Minibinder mutants against 5-formyltetrahydrofolate cyclo-ligase

The target is 5-formyltetrahydrofolate cyclo-ligase from Mycobacteriales.

Target sequence: MNGKGEQFNTDQSPLSSQLRVPQLVGGLTRHDSKDKWRSAVLGERATVSSATASDESGALTEHVVRAFARIAAHSPGGSLIAAYVPARSEPGSIAMLDGLAACRARVLLPVTAPGNTLDWALYDPDQPLVAARYGLQEPGGTRLGMDALSEAELIIVPALAVDRQGVRLGRGAGYYDRALAVSPLQCPVIAIVRDSEFVAELPESPHDRRVDGVITPDLGLIRLD

Starting binder sequence: PTLDEILVRVDYIVESLMIYHASIKRYKEAGGEQDLRDVEQAYRELSGLIEENARMVEEYKNQ

The two are predicted to dock like this:
């Protein structure tokens, strides 16, 4: 559940009725810098044990598959979606990609490209991911170009934190901000974070694209405004 | 490579260092075999990122 020192918010909003508790990391607010927020979240993530991460991965796999079925599983031949390979301390694992593929999703995965941009390639569950630069993993198949994202029916993105208004805090390199700027406006964008990383308010920059929902290990999918 | 690209890699190094530090603390406190494997994995990831960053700095210097 939520970490040490927690105090449940008991107001009657729909979020609180599901026992979700917004938590401010170290007393941070929307007036604190993004870098201060990033340092706080990454510091907390670094303490997550492999046992905890494994439990989270199981829960997130179930929630991601359910979200796909609810939002995007419209075609008998499979729906195209974008997702990512969780890395380092990120919540989740490749198991969510395998779960999506088993439900007939066609899953685009990011490949880093010059200028902090993203290229895309399809996930093949029968082929191993290959090592990429910087400790990342990527599919080994044909690069499809940035325009591949224009056909996606659901975009699942990493985030360090998401707030209740859908503001997403990323790592700061701009990869997903650039990809989302050219993605279809009607395509739902869902971020995956840990439960303590779904917060009340985050600092927002001009031109940030907000997410339409969040998935956490305990809460599953929460749609946002 | 640009300095901004090098800084992105430095940010990954900082994260990996935090993970390595935390894994050592957990192993010291709990002493399990999985905890030791986590320390070894975190060190390998950190070491790889540092080596990769060194290559990027050399490329930047040679522009």
């Amino acid at each position: 559940m939520n970490g040490k020192g927690e105090q449940f918010n008991t107001d009657q909003s729909p979020l609180s009725s599901q026992l979700r508790v917004p938590q401010l990391v170290g007393g941070l607010t929307r007036h604190d810098s993004k870098d201060k927020w990033r340092s706080a979240v990454l510091g907390e993530r670094a303490t997550v044990s492999s046992a905890t991460a494994s439990d989270e991965s199981g829960a997130l796999t179930e929630h991601v598959v359910r979200a796909f079925a609810r939002i995007a599983a419209h075609s008998p031949g499979g729906s195209l979606i974008a997702a990512y390979v969780p890395a380092r301390s990120e919540p989740g694992s490749i198991a969510m990609l395998d779960g999506l593929a088993a439900c007939r999703a066609r899953v685009l995965l990011p490949v880093t490209a010059p200028g902090n941009t993203l290229d895309w390639a399809l996930y093949d569950p029968d082929q191993p991911l290959v090592a990429a630069r910087y400790g990342l993993q990527e599919p080994g198949g044909t690069r499809l170009g940035m325009d591949a994202l224009s056909e996606a029916e659901l975009i699942i993105v990493p985030a360090l934190a998401v707030d209740r208004q859908g503001v997403r805090l990323g790592r700061g390199a701009g990869y997903y901000d650039r990809a989302l700027a050219v993605s279809p406006l009607q395509c739902p964008v869902i971020a995956i974070v840990r439960d303590s990383e779904f917060v009340a308010e985050l600092p927002e920059s001009p031109h940030d694209r907000r997410v339409d929902g969040v998935i956490t290990p305990d809460l599953g999918l929460i749609r946002l405004d | 490579p640009t300095l901004d690209e090098i800084l992105v890699r430095v940010d990954y190094i900082v994260e990996s260092l935090m993970i390595y530090h935390a894994s050592i603390k957990r192993y010291k406190e709990a002493g399990g075999e999985q905890d030791l494997r986590d320390v070894e994995q975190a060190y390998r990831e950190l070491s790889g990122l540092i080596e990769e960053n060194a290559r990027m700095v050399e490329e930047y210097k040679n522009q």

Every structure and binding outcome described here comes from computation, and none has been measured.

1. The mutation is valine in place of Ala22, a residue in the binder's first helix that rests against target Ala46 and Thr47. As a result, predicted affinity decreases. The mutant cannot be placed reliably on the target, so its contacts are unknown. A branched side chain may be too bulky where the binder and target helices come this close. The starting design remains the parent sequence, the one on which the next mutant is built.

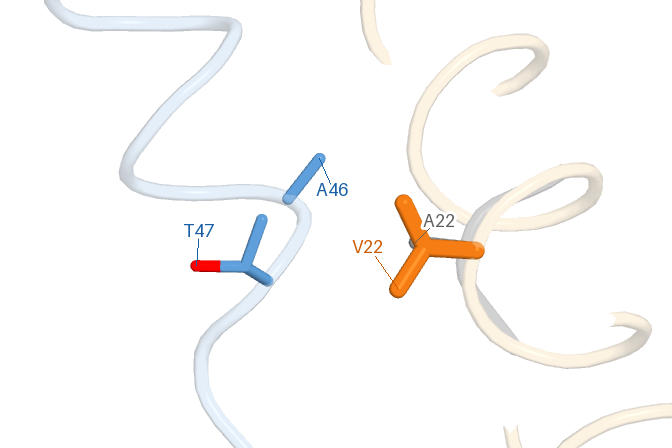
Valine (orange) in place of binder Ala22 (gray), with target Ala46 and Thr47 in blue. Dashes in these pictures mark polar contacts in a single prediction; the description keeps to bonds found in a majority of the models.

2. Leucine goes in place of Val8, which lies in the first helix and touches target Ala173. With this mutation applied, predicted binding should stay about the same. Leucine keeps that contact and also reaches target Tyr134 and Tyr175, which suggests that there is spare room here but little reward for filling it. Val8 stays.

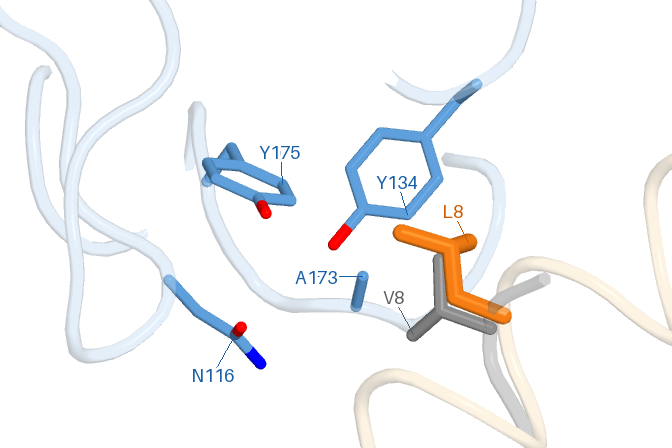
Leucine in place of binder Val8, with target Asn116, Tyr134, Ala173 and Tyr175.

3. This mutant has tyrosine in place of Asp38, a second-helix residue that hydrogen bonds to target Ser50. The bottom line is far poorer predicted binding. No dependable bound structure emerges. A large aromatic ring probably cannot reproduce the short carboxylate's hydrogen bond, and it may also crowd the target. The mutation is dropped.

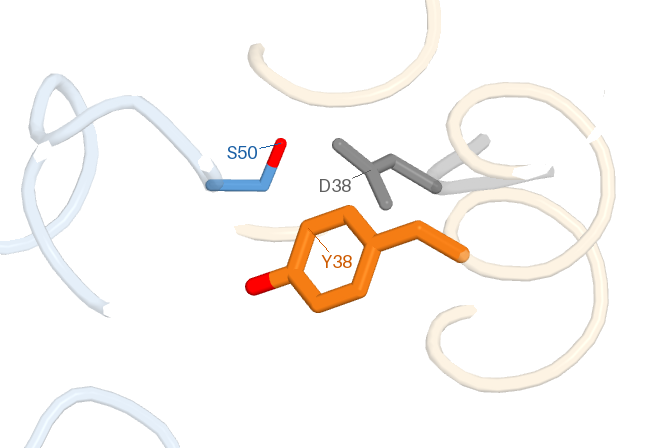
Tyrosine in place of binder Asp38, with target Ser50.

4. Lysine goes in place of Arg9, which lies against target Tyr134 from the first helix. In its presence, modelled binding appears enhanced. Lysine still touches Tyr134, and the differences lie elsewhere: binder Glu5 gains a salt bridge to target Arg133, binder Tyr12 and Ile19 reach target Leu136 and Ser89 respectively, and binder Val8 leaves target Ala173. Since the positive charge is conserved, the benefit may come from a slimmer side chain that lets the helix settle differently. This mutant becomes the parent sequence.

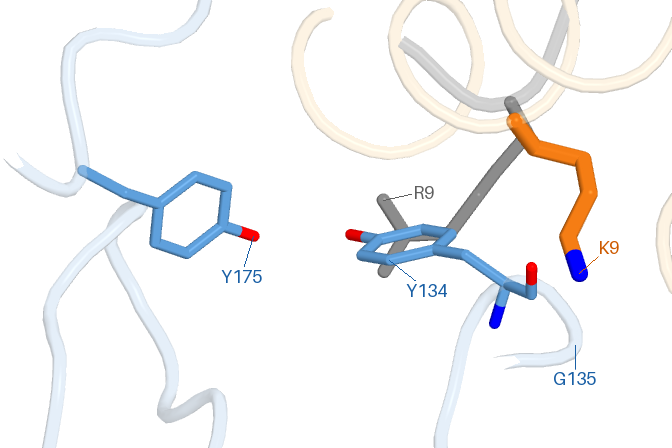
Lysine in place of binder Arg9, with target Tyr134, Gly135 and Tyr175.

5. The mutation is serine in place of Gly32, a binder loop residue with no lasting contact with the target. The mutant is expected to keep roughly the affinity of the parent sequence. Serine does not engage the target either, and binder Ile19 loses its contact with target Ser89 at no evident cost. The loop seems to tolerate a small side chain, but Gly32 is retained.

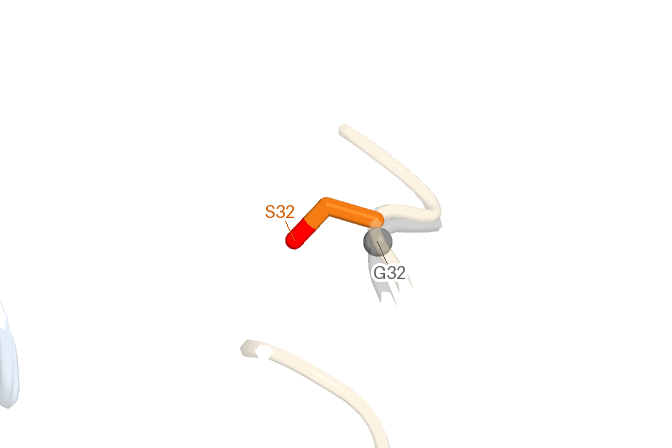
Serine in place of binder Gly32, with no target residue near enough to draw.

6. Consider leucine in place of Glu45, a second-helix residue that makes no consistent contact with the target. It hurts predicted binding. The leucine meets target Ser39, Leu42 and Gly43, but the binder as a whole sits differently. The new hydrophobic patch may draw it into a less favorable arrangement, so added contacts need not mean a better interface. The parent sequence keeps Glu45.

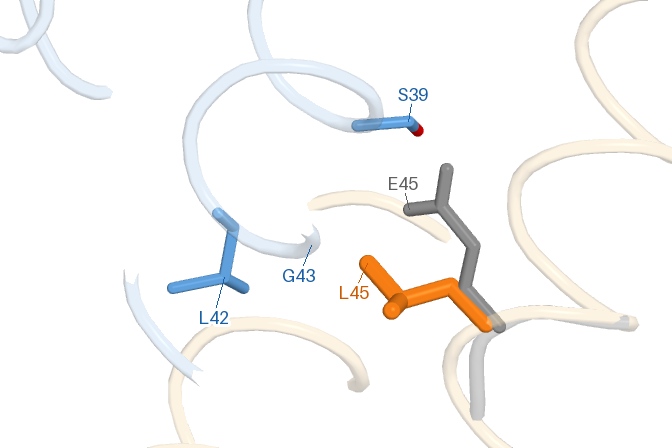
Leucine in place of binder Glu45, with target Ser39, Leu42 and Gly43 and the parent binder overlaid on the new pose.

7. This mutant combines serine in place of Ala22 with leucine in place of Glu45. In the parent sequence, Ala22 touches target Ala46 and Thr47, while Glu45 has no regular partner on the target. As a result of the pair, computed affinity falls. The binder again shifts, with Ser22 just grazing target Asp35 and Leu45 lying against target Ser39 and Leu42. The resemblance to mutant 6 points to the leucine, although this mutant alone cannot separate the effects. Neither mutation is kept.

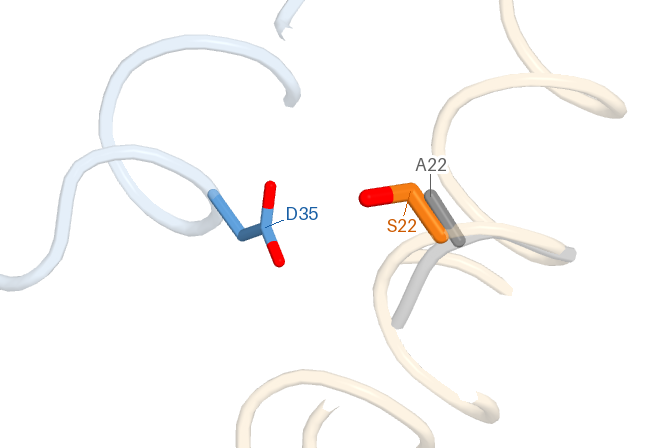
Serine in place of binder Ala22, with target Asp35 and the parent binder overlaid on the new pose.

8. Here the only mutation is serine in place of Ala22, the binder's neighbor of target Ala46 and Thr47. When it is applied, modelled binding should persist largely unchanged. Serine only brushes those residues, binder Ile19 leaves target Ser89, and binder Glu52 loses its hydrogen bond to the backbone of target Tyr134. Set beside the valine mutant, this suggests that small size matters more than hydrophobicity at position 22. It also supports leucine as the main liability in mutant 7. Ala22 stays.

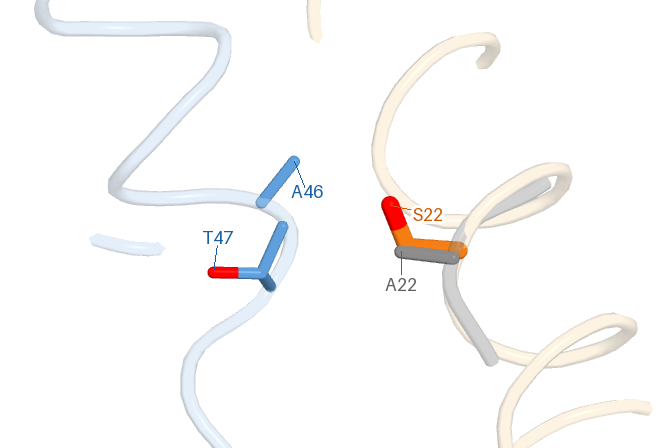
Serine in place of binder Ala22, with target Ala46 and Thr47.

9. Leucine goes in place of Tyr12, a first-helix residue nestled among target Arg88, Tyr134, Leu136 and Arg171. The net result is poorer predicted binding. Leucine still touches Arg88 and Tyr134 but no longer reaches Leu136 or Arg171. The longer, flat tyrosine probably spans this site better, and aromatic rings are often good partners for arginine side chains. Tyr12 is retained.

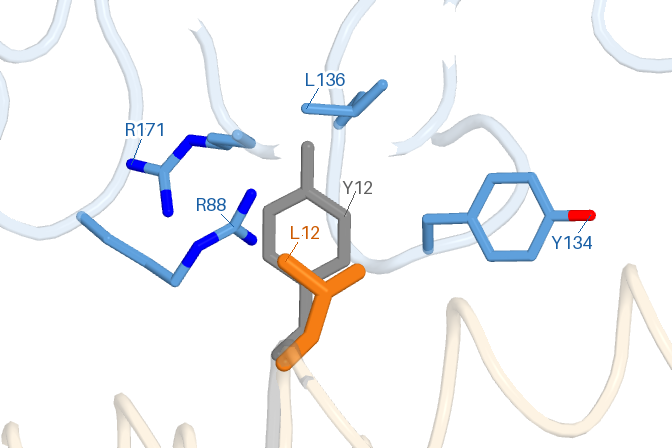
Leucine in place of binder Tyr12, with target Arg88, Tyr134, Leu136 and Arg171.

10. The mutation is arginine in place of Glu5, which forms a salt bridge with target Arg133 from early in the first helix. In its presence, computed binding appears greatly diminished. The new arginine hydrogen bonds to target Tyr134 but puts a positive charge near Arg133. Farther along the helix, binder Tyr12, Ile19 and Ala22 lose touch with target Leu136, Ser89 and Ala46 respectively. Turning attraction into repulsion likely unsettles much of the helix. Glu5 stays.

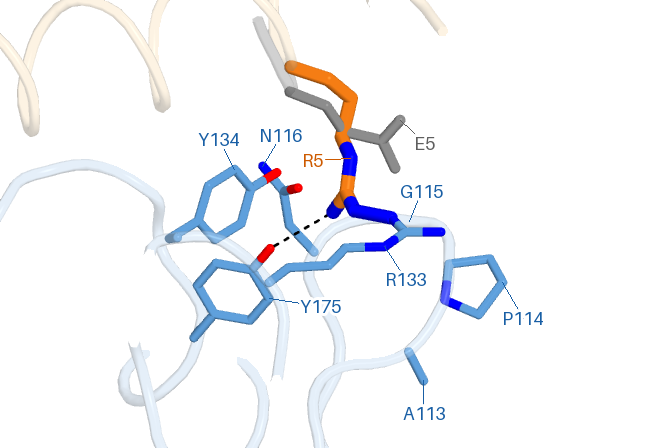
Arginine in place of binder Glu5, with nearby target residues including Arg133, Tyr134 and Tyr175.

11. Arginine goes in place of Glu15, which sits midway along the first helix. This glutamate lies against target Leu42 and Arg88, hydrogen bonds to target Ser89 and forms a salt bridge with target Arg171. The mutant is predicted to lose a great deal of affinity. Its placement on the target is too uncertain to assign contacts, but a positive side chain between the target's arginines would plausibly be repelled. The mutation is dropped.

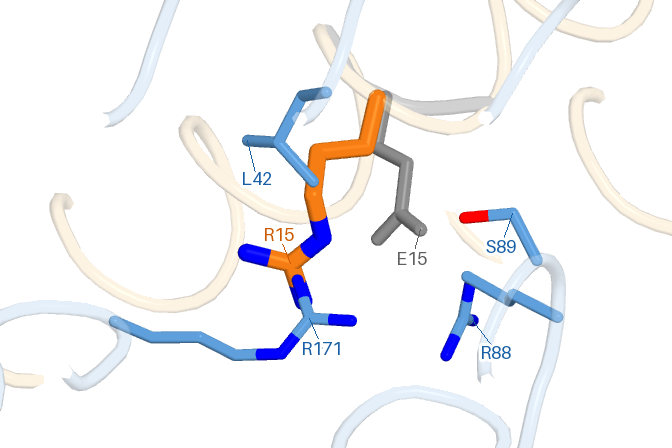
Arginine in place of binder Glu15, overlaid on the parent's pose, with target Leu42, Arg88, Ser89 and Arg171.

12. Take glutamine in place of Glu52, a second-helix residue that hydrogen bonds to the backbone of target Tyr134. It makes little difference to predicted binding. Glutamine bonds to the backbone of the neighboring target Gly135 instead, so the negative charge seems dispensable at this position. The parent sequence keeps Glu52.

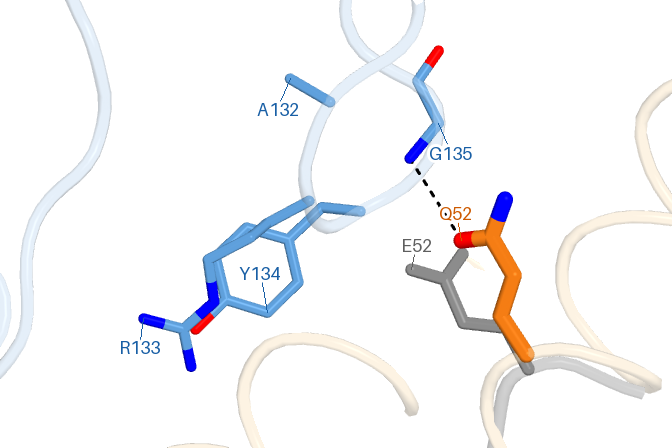
Glutamine in place of binder Glu52, with target Ala132, Arg133, Tyr134 and Gly135.

13. This mutant has threonine in place of Arg26 in the first helix and serine in place of Asp38 in the second. Arg26 hydrogen bonds to the backbone of target Thr47 and leans on target Ser49, while Asp38 bonds to target Ser50. As a result of these mutations, predicted affinity drops sharply. No trustworthy binding arrangement is found. Both replacements are shorter and may fail to reach their partners, but the loss cannot be assigned to either one. Neither is carried forward.

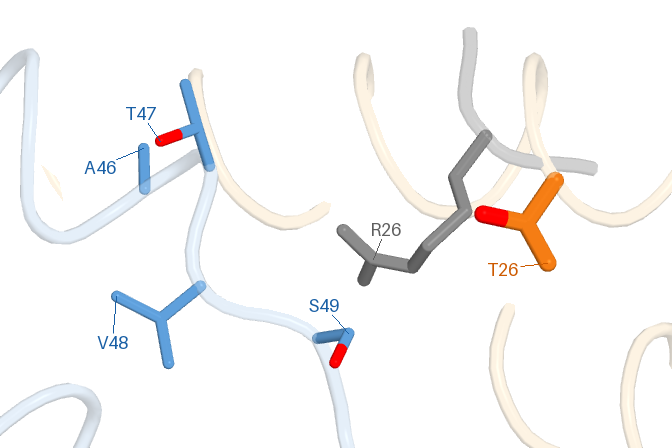
Threonine in place of binder Arg26, with target Ala46, Thr47, Val48 and Ser49.

14. Tyrosine goes in place of Lys9, the first-helix residue resting on target Tyr134. When this mutation is applied, binding is expected to strengthen. The new tyrosine keeps the contact and adds a hydrogen bond to the backbone of Tyr134, while binder Glu52 gives up its own bond to that backbone. Arginine, lysine and tyrosine all touch the same target residue, so the advantage probably lies in pairing a ring with a well-placed hydroxyl. This mutant becomes the parent sequence.

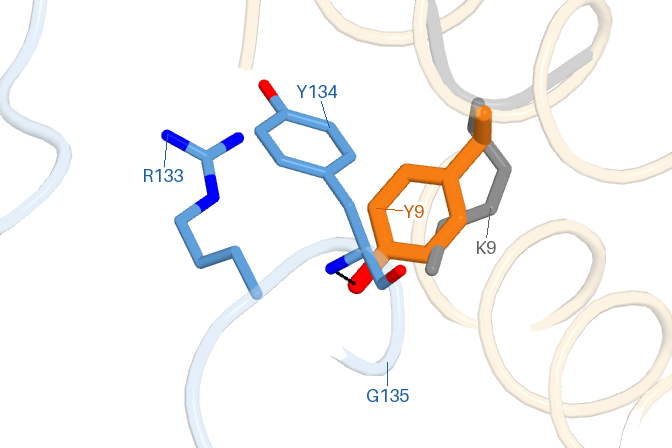
Tyrosine in place of binder Lys9, with target Arg133, Tyr134 and Gly135.

15. This mutant has asparagine in place of Ser23 in the first helix and glutamate in place of Arg55 in the second. Neither original residue is in regular contact with the target. The bottom line is improved predicted binding. Asn23 only skims target Ala46, and Glu55 finds no lasting partner. The contacts do not explain the gain, and neither mutation can be credited alone. Both are kept.

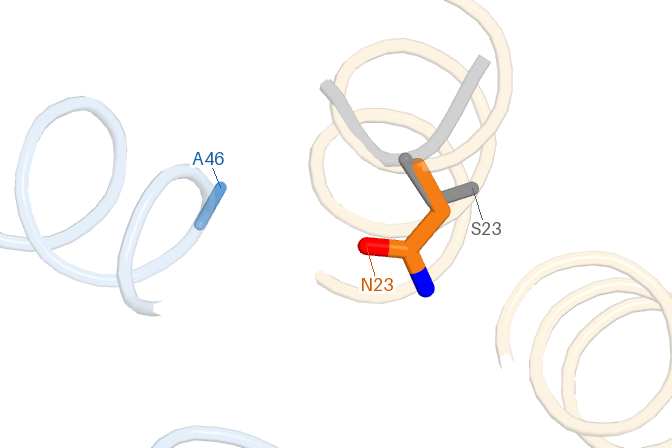
Asparagine in place of binder Ser23, with target Ala46.

The best design overall is mutant 15, which is predicted to bind far better than the starting design and has a confidently modelled interface. It carries tyrosine in place of Arg9, asparagine in place of Ser23 and glutamate in place of Arg55.

Final binder sequence: PTLDEILVYVDYIVESLMIYHANIKRYKEAGGEQDLRDVEQAYRELSGLIEENAEMVEEYKNQ

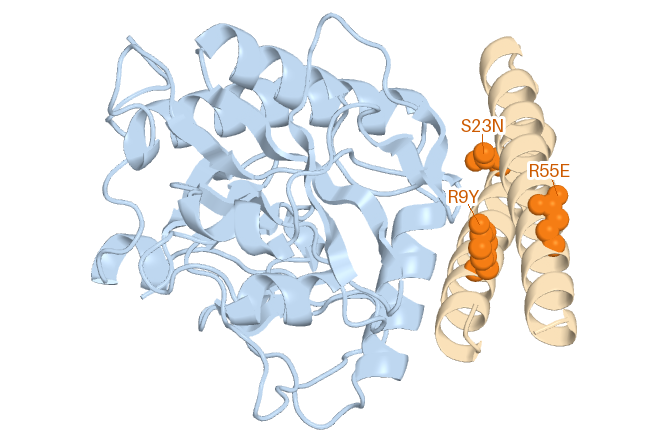
The whole final complex, with the target in pale blue, the binder in pale orange and the side chains that differ from the start as orange spheres.

The predictions favor a binder whose first helix offers acidic and aromatic side chains to the target's arginines and Tyr134. Binder Glu5 pairs with target Arg133, and binder Glu15 with target Arg88 and Arg171. Between them, tyrosine is preferred to leucine at position 12, where it spans target Arg88, Tyr134 and Arg171. Tyrosine is also preferred to lysine or arginine at position 9, where it both touches target Tyr134 and bonds to its backbone. Binder Val8 and Leu49 add hydrophobic contact around that same target residue.

Toward the other end of the interface, binder Met18 and Ile19 cover target Leu42 and Ala46, and position 22 does best with a small residue, alanine or serine. The predictions also favor keeping binder Arg26 and Asp38 for their hydrogen bonds to the target's Thr47 backbone and Ser50, and they favor Asn23 and Glu55 as a pair, for unclear reasons. The mild substitutions tried at binder positions 8, 32 and 52 make little difference. The predictions argue against arginine at 5 or 15, valine at 22, a bulky ring at 38, shortening 26 and 38 together, and leucine at 45, which comes with a shift in how the binder sits.